Researcher: The target is phosphopantetheine adenylyltransferase from Flavobacteriales, possibly just one domain of it: MRLSVVSGGFDPLHIGHLELLERSAAIADKLFVIVNTDQFLANKKGKPFMPLRERMMIVQALKPVNLTIKSIDEDHTVCASLKFVNEMYRNKFDKIMFCNGGDRTDGTNTPEHKLCEELGIESVYGLGDKIQSSSWLTK

The starting binder is a nanobody: EVQLVESGGGLVQAGGSLRLSCVASGIDIDDDQMAWYRQPPGNERDWVATILLRSTLYADSVKGRFTVSRDNAKNTLYLQMNSLEPEDTATYYCWDYDRLIWGQGTLVTVSS

Here is the predicted structure of the unmutated complex.
Amino acid sequence: MRLSVVSGGFDPLHIGHLELLERSAAIADKLFVIVNTDQFLANKKGKPFMPLRERMMIVQALKPVNLTIKSIDEDHTVCASLKFVNEMYRNKFDKIMFCNGGDRTDGTNTPEHKLCEELGIESVYGLGDKIQSSSWLTK
Amino acid sequence: EVQLVESGGGLVQAGGSLRLSCVASGIDIDDDQMAWYRQPPGNERDWVATILLRSTLYADSVKGRFTVSRDNAKNTLYLQMNSLEPEDTATYYCWDYDRLIWGQGTLVTVSS
């Protein structure tokens, strides 16, 4: 059984997020979504548009999503959350993938990428928005 | 001081039912994201069910047989387990995602 894991703020949720979630679910049997805290968003962009609880409920309602998880990270990453998912689910899935959006083609230097290599989690990039990036290259 | 205490486990025959309780003390679980996990003998802990506000999610293996619920007045999380099978034999744990605490577990044994 294969697991996709996606993380994000979803603040607010938009169709680009929906495409990412649908494509991530399509390559796996289950999709888990880590939702960034209000503090993470406050540090990144000053103030969240919606509180964490509401963002989690909205994402949880999306058809492709099997489980939402509040991020347990206190820094700017989702490494602690990825480690938690790996510890709790490693023996339930033959493969765990960390799935990323279409414009994240250079994520190999991130703490999350390095952690995934250490844990045996496959990092997947380029899900969603890929068509838009391809058309820009042909101009 | 802050703890989750599970109860209601025991020995039951296949096809039977049990209701597990998880009573919280030192905290108020109202609105917390809560879950049930189980650990079969000799295996890792396995997710069973999650409750977030009024929304519930279930592992495929228990969907339709188990129901998670919450009574905020009693500060208690419940797991109603129906149509029990030998494969449901495990120690059942309560988990609070918001506070990152586990209960001590309650053993459920389902005999064939």

Both are numbered sequentially, with no antibody numbering scheme. What does the site look like?

Modeller: It spans helices and strands. The nanobody's CDR2 lies against the target's helical Met56, Met57 and Gln60 and strand residue Leu67, while Asp31 in CDR1 forms a salt bridge with target Arg53. CDR3 reaches target Ile72 and Phe84, and the framework meets target Met88, Tyr89 and Lys92. All structures and outcomes here are computed, and none has been checked by experiment.

Researcher: What happens with D98N and L100R, both in CDR3?

Modeller: The pair is computed to be unfavorable. In the parent sequence, binder Asp98 grazes target Lys70 and binder Leu100 rests on the loop residue Ile72. The variant cannot be placed reliably. Putting a charge against Ile72 could be costly, but the mutations aren't separated.

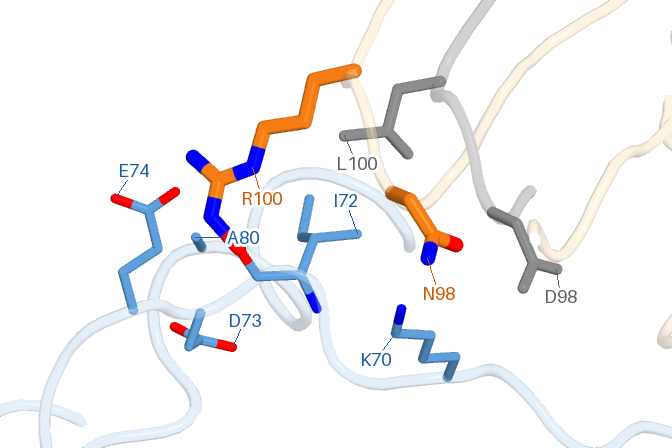
D98N and L100R near target Lys70 and Ile72, with old side chains in gray, new ones in orange and target residues in blue. Each close-up shows one of several predicted models, with close polar atoms joined by dashes; the text counts only contacts that most of the models share.

Researcher: How about L52K in CDR2 with L100F?

Modeller: This variant is computed to be strongly unfavorable, and its pose is uncertain. Binder Leu52 normally sits against target Met56 and Met57, and Leu100 against Ile72. Phenylalanine stays hydrophobic, whereas lysine brings a charge to the methionines, so I tentatively suspect the lysine.

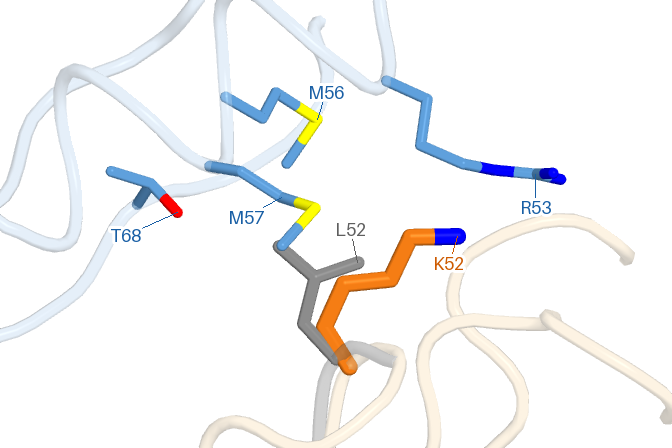
L52K overlaid on the parent pose, with target Arg53, Met56, Met57 and Thr68.

Researcher: And Q33K in CDR1 with L57Y in CDR2?

Modeller: Together they are computed to be very unfavorable. Binder Gln33 hydrogen-bonds to the backbone of target Thr68, and binder Leu57 fits against Gln60, Asn66 and Leu67. With no dependable pose for the variant, either the new charge or the larger ring could be responsible.

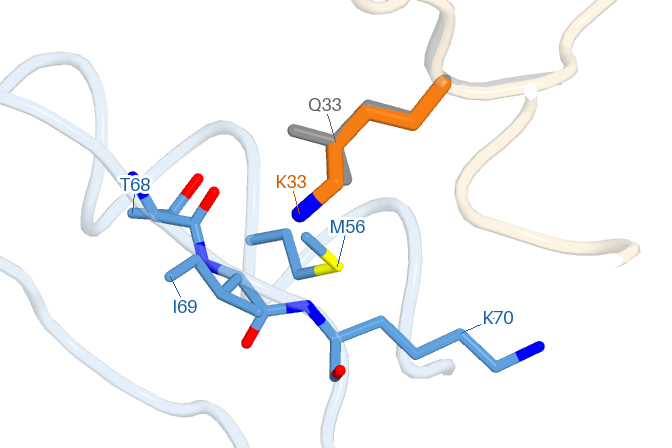
Q33K overlaid on the parent pose, with target Met56, Thr68, Ile69 and Lys70.

Researcher: What does T50S do in CDR2?

Modeller: It is computed to be about neutral, so the parent sequence stays. Binder Thr50 leans on target Leu67, which serine, lacking the methyl group, only brushes. Binder Ser55 gains a hydrogen bond to target Gln60, perhaps offsetting that loss.

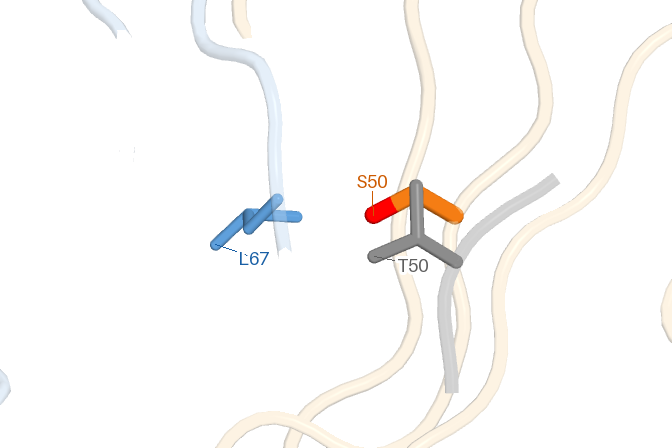
T50S beside target Leu67.

Researcher: What about D98P?

Modeller: Proline there is computed to be unfavorable, with no trustworthy pose. Binder Asp98 has only a glancing contact with target Lys70, which explains little. Proline might constrain CDR3 awkwardly, or the negative charge might be useful near the lysine.

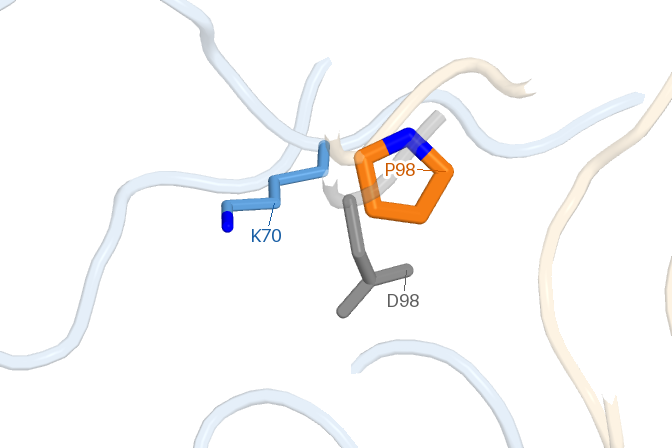
D98P beside target Lys70.

Researcher: How does L100Y fare?

Modeller: It is computed to be unfavorable. Binder Leu100 makes a nonpolar contact with target Ile72, but the tyrosine variant has no well-defined placement. Its polar hydroxyl may suit that surface poorly.

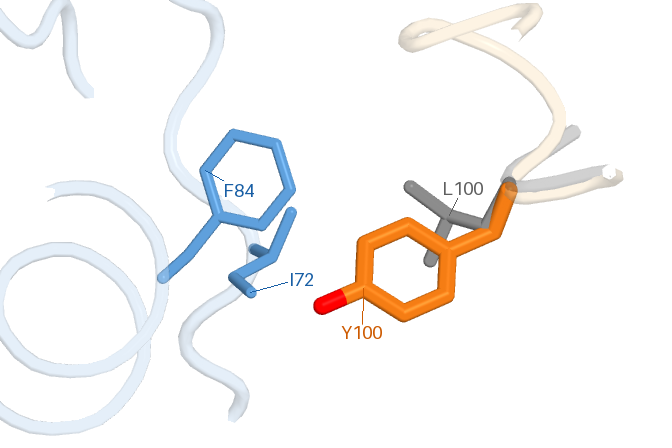
L100Y with target Ile72 and Phe84.

Researcher: Take D31L together with L57P.

Modeller: That combination is computed to be highly unfavorable, and the binder's position becomes unclear. Leucine cannot replace binder Asp31's salt bridge to target Arg53. Proline could bend CDR2 where binder Leu57 meets target Gln60, Asn66 and Leu67. Either might account for the result.

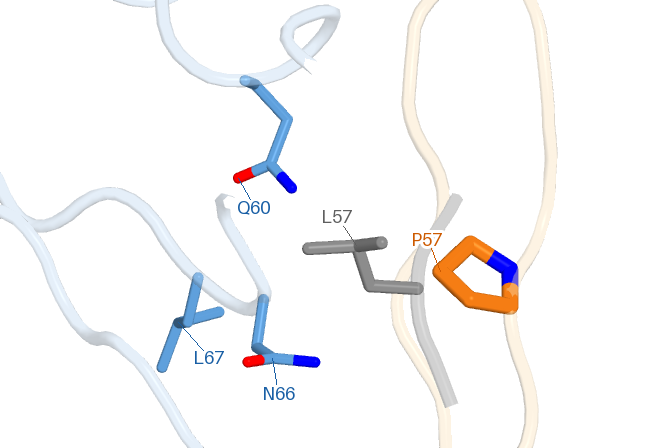
L57P with target Gln60, Asn66 and Leu67.

Researcher: What about L53N in CDR2 with Y97Q in CDR3?

Modeller: This pair is computed to be favorable and becomes the parent sequence. Binder Asn53 touches target Arg53 and Met57, as leucine does. Binder Tyr97 only skims target Leu67 and Phe84, whereas Gln97 hydrogen-bonds to the backbone of Lys70. Binder Asp98 also settles against Lys70, while Leu52 loses target Met57. The new hydrogen bond may help, but this variant cannot divide the credit.

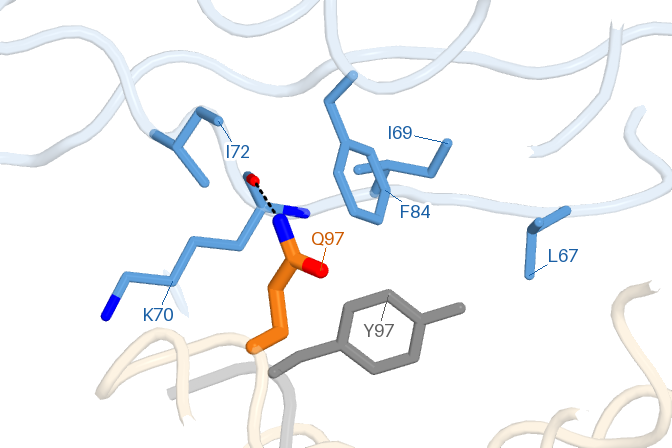
Y97Q with target Leu67, Ile69, Lys70, Ile72 and Phe84.

Researcher: From there, what do R54L and L57Y do in CDR2?

Modeller: They are computed to be strongly unfavorable, leaving the pose unresolved. Binder Arg54 has no consistent target contact, while Leu57 lies against target Gln60 and Leu67. Both variants containing Tyr57 fare badly, suggesting the ring fits poorly, though it never appears alone.

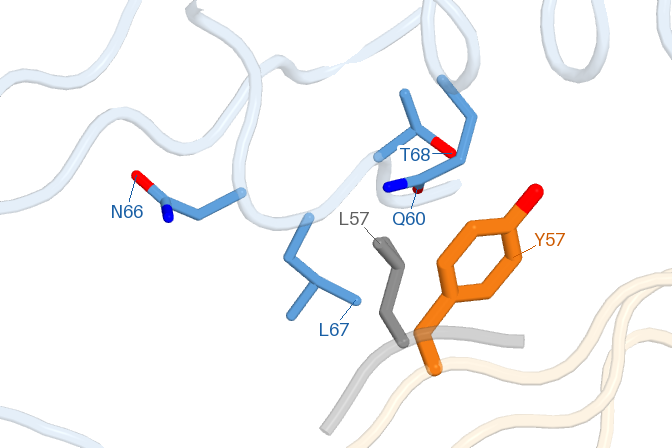
L57Y with target Gln60, Asn66, Leu67 and Thr68.

Researcher: And Q97Y by itself?

Modeller: The reversion is computed to be unfavorable, and no reliable pose emerges. Tyrosine removes the amide that binder Gln97 offers to the backbone of target Lys70. This isolates position 97: with binder Asn53 present, glutamine is preferred.

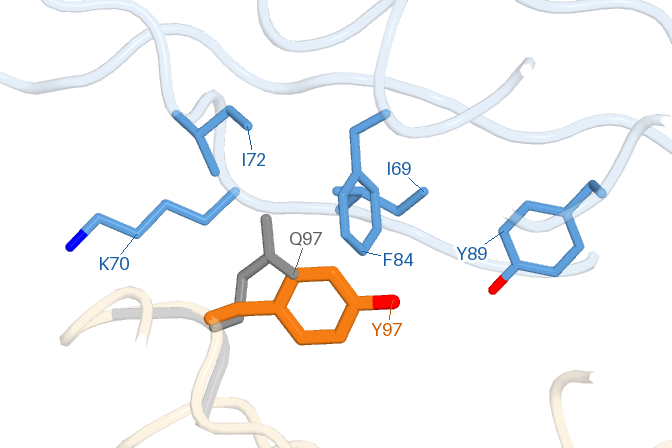
Q97Y with target Ile69, Lys70, Ile72, Phe84 and Tyr89.

Researcher: What does N53F do?

Modeller: It is computed to be strongly favorable and is carried forward. Binder Asn53 reaches target Arg53 and Met57, and phenylalanine extends that to Met56 and Gln60. A broad nonpolar ring plausibly covers this methionine-rich helix better than a small amide.

Other contacts shift too. Binder Leu52 gains target Leu67 and Thr68, and binder Trp95 gains Met88. Binder Leu57 leaves Leu67, and binder Gln33 and Gln97 lose their hydrogen bonds to the Lys70 backbone, so those bonds appear dispensable here.

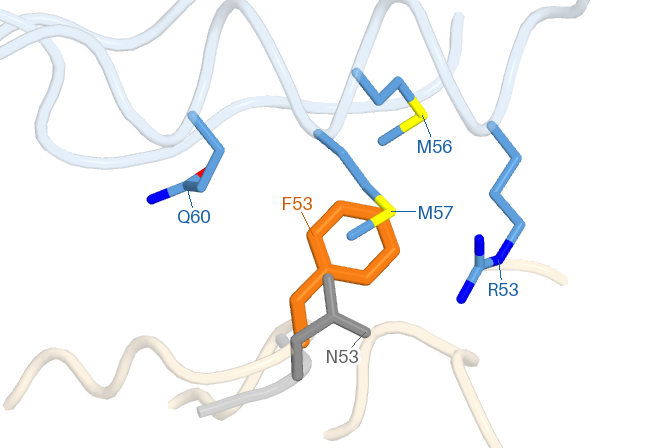
N53F with target Arg53, Met56, Met57 and Gln60, the earlier binder overlaid on the new pose.

Researcher: How about D31N with S55R in CDR2?

Modeller: The variant is computed to be unfavorable. Binder Asn31 still touches and hydrogen-bonds to target Arg53, but the salt bridge is gone. Binder Arg55 keeps serine's contact with target Gln60 and adds a hydrogen bond to its backbone. Hydrogen bonds also appear elsewhere, while binder Leu52 loses target Leu67 and binder Trp95 loses Met88. The extra polar contacts don't seem to repay the losses.

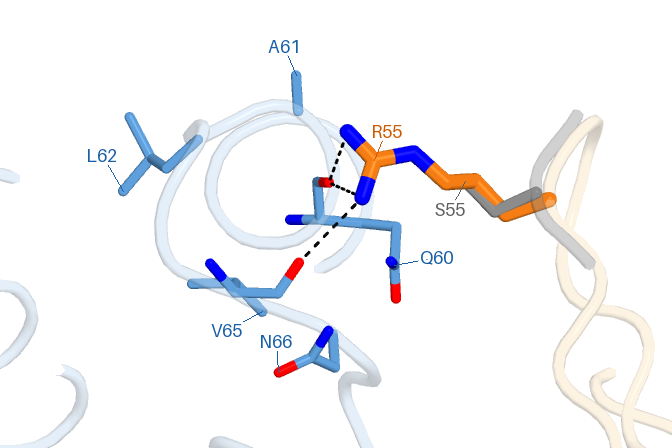
S55R with target Gln60, Ala61, Leu62, Val65 and Asn66.

Researcher: What about Q33E?

Modeller: That mutation is computed to make little difference and isn't kept. Binder Gln33's hydrogen bond to the target Thr68 backbone disappears, and glutamate sits only loosely near Met56 and the Leu67 to Lys70 stretch. The bond apparently contributes little.

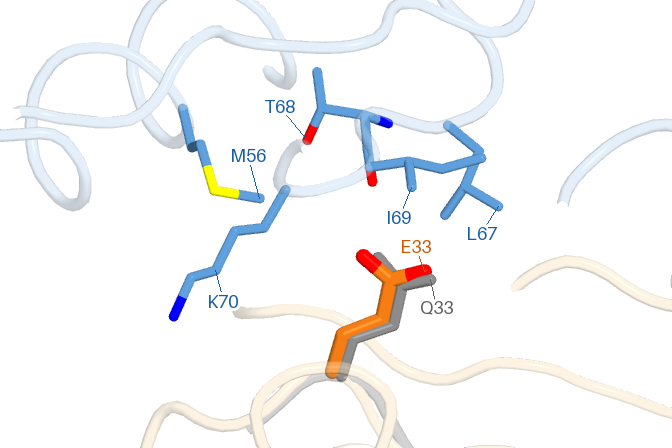
Q33E with target Met56, Leu67, Thr68, Ile69 and Lys70.

Researcher: And L52I with L100F?

Modeller: Together they are computed to be favorable, giving a new parent sequence. Binder Ile52 keeps leucine's contact with target Gln60 but gives up Leu67 and Thr68. Binder Phe100 retains target Ile72 and adds Phe84, an aromatic partner. The backbone of binder Trp47 gains a hydrogen bond to target Lys92, while binder Gln33 loses its bond to Thr68. The added nonpolar contact is a plausible source of the gain, but neither mutation is isolated.

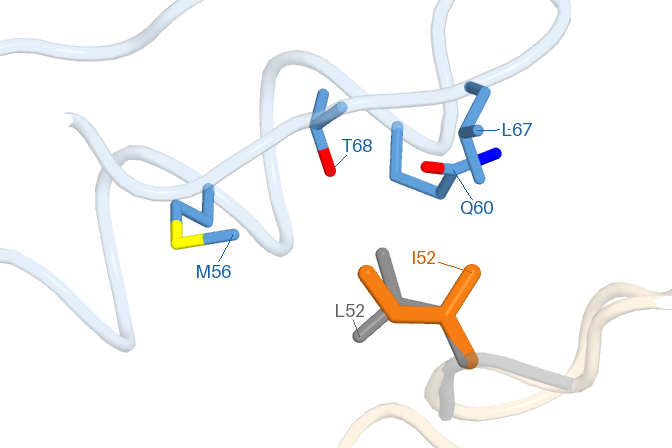
L52I with target Met56, Gln60, Leu67 and Thr68.

Researcher: What happens with I52E and F100Y?

Modeller: They are computed to be very unfavorable. Binder Glu52 trades the target Gln60 contact for hydrogen bonds to Thr68's side chain and backbone, and binder Gln33 regains its bond there. Binder Tyr100 still meets target Ile72 and Phe84. The contacts alone don't explain the drop, but stripping water from a carboxylate or hydroxyl may cost more than the new bonds return.

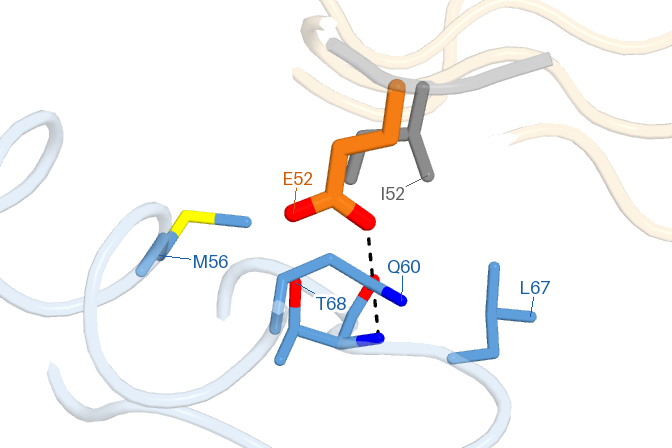
I52E with target Met56, Gln60, Leu67 and Thr68.

Researcher: What about S55R alone?

Modeller: It is computed to be strongly unfavorable. Binder Ser55's snug contact with target Gln60 gives way to an arginine hydrogen bond to that residue's backbone. Farther off, binder Ala59 loses target Lys92 and binder Asp60 loses target Met1. The long, charged side chain may shift how the binder sits, and could also have contributed when paired with D31N.

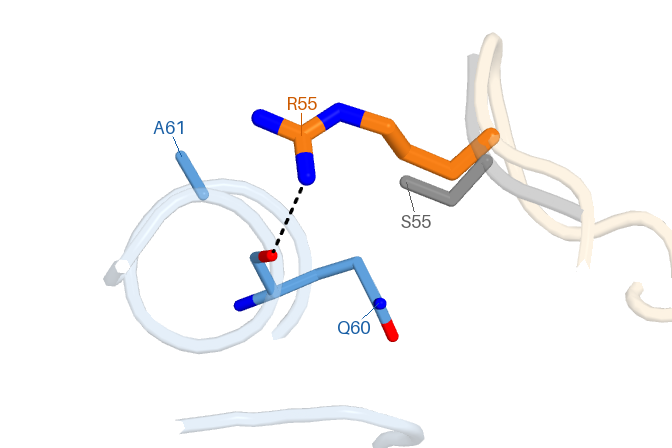
S55R with target Gln60 and Ala61.

Researcher: And I52F?

Modeller: This mutation is computed to be highly unfavorable. Binder Phe52 adds target Met56 to isoleucine's Gln60 contact, and binder Asp31 and Gln33 gain hydrogen bonds. However, neighboring Phe53 loses both Met56 and Gln60. The rings seem to compete for the same patch of helix.

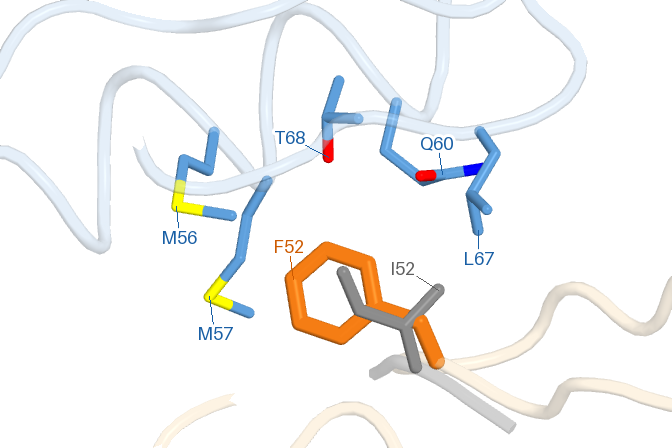
I52F with target Met56, Met57, Gln60, Leu67 and Thr68.

Researcher: Which design comes out best overall?

Modeller: The one carrying L52I, L53F, Y97Q and L100F. It is computed to be far more favorable than the start, with a confidently predicted interface. Its sequence is: EVQLVESGGGLVQAGGSLRLSCVASGIDIDDDQMAWYRQPPGNERDWVATIIFRSTLYADSVKGRFTVSRDNAKNTLYLQMNSLEPEDTATYYCWDQDRFIWGQGTLVTVSS

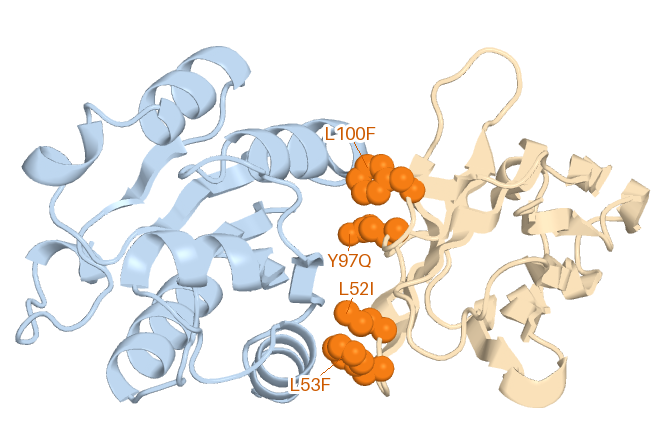
The final complex, with the target in pale blue, the binder in pale orange and side chains that differ from the start as orange spheres.

Researcher: What does this target want from a binder?

Modeller: The predictions favor nonpolar coverage of two patches. On target Met56, Met57 and Gln60, the best-supported choice is phenylalanine at binder position 53, flanked by an aliphatic residue at 52 and a small serine at 55. On target Ile72, Phe84 and Met88, they favor binder Phe100 alongside Trp95, with Gln97 against Phe84 and framework Tyr37 and Trp102 against Met88.

Around these, the best design keeps salt bridges from binder Asp31 to target Arg53 and from binder Asp46 to Lys92. Binder Trp47 lies against target Tyr89 and Lys92, and binder Leu57 against Lys30, Phe32 and Asn66. These binder residues are never varied alone, so their individual importance is less certain.

In the binder, the predictions argue against phenylalanine at 52 beside Phe53, arginine at 55, proline at 98 and tyrosine at 100. Evidence from paired mutations also cautions against a charge at 52 or 100, and tyrosine or proline at 57. They do not favor adding hydrogen bonds at the expense of close nonpolar contact.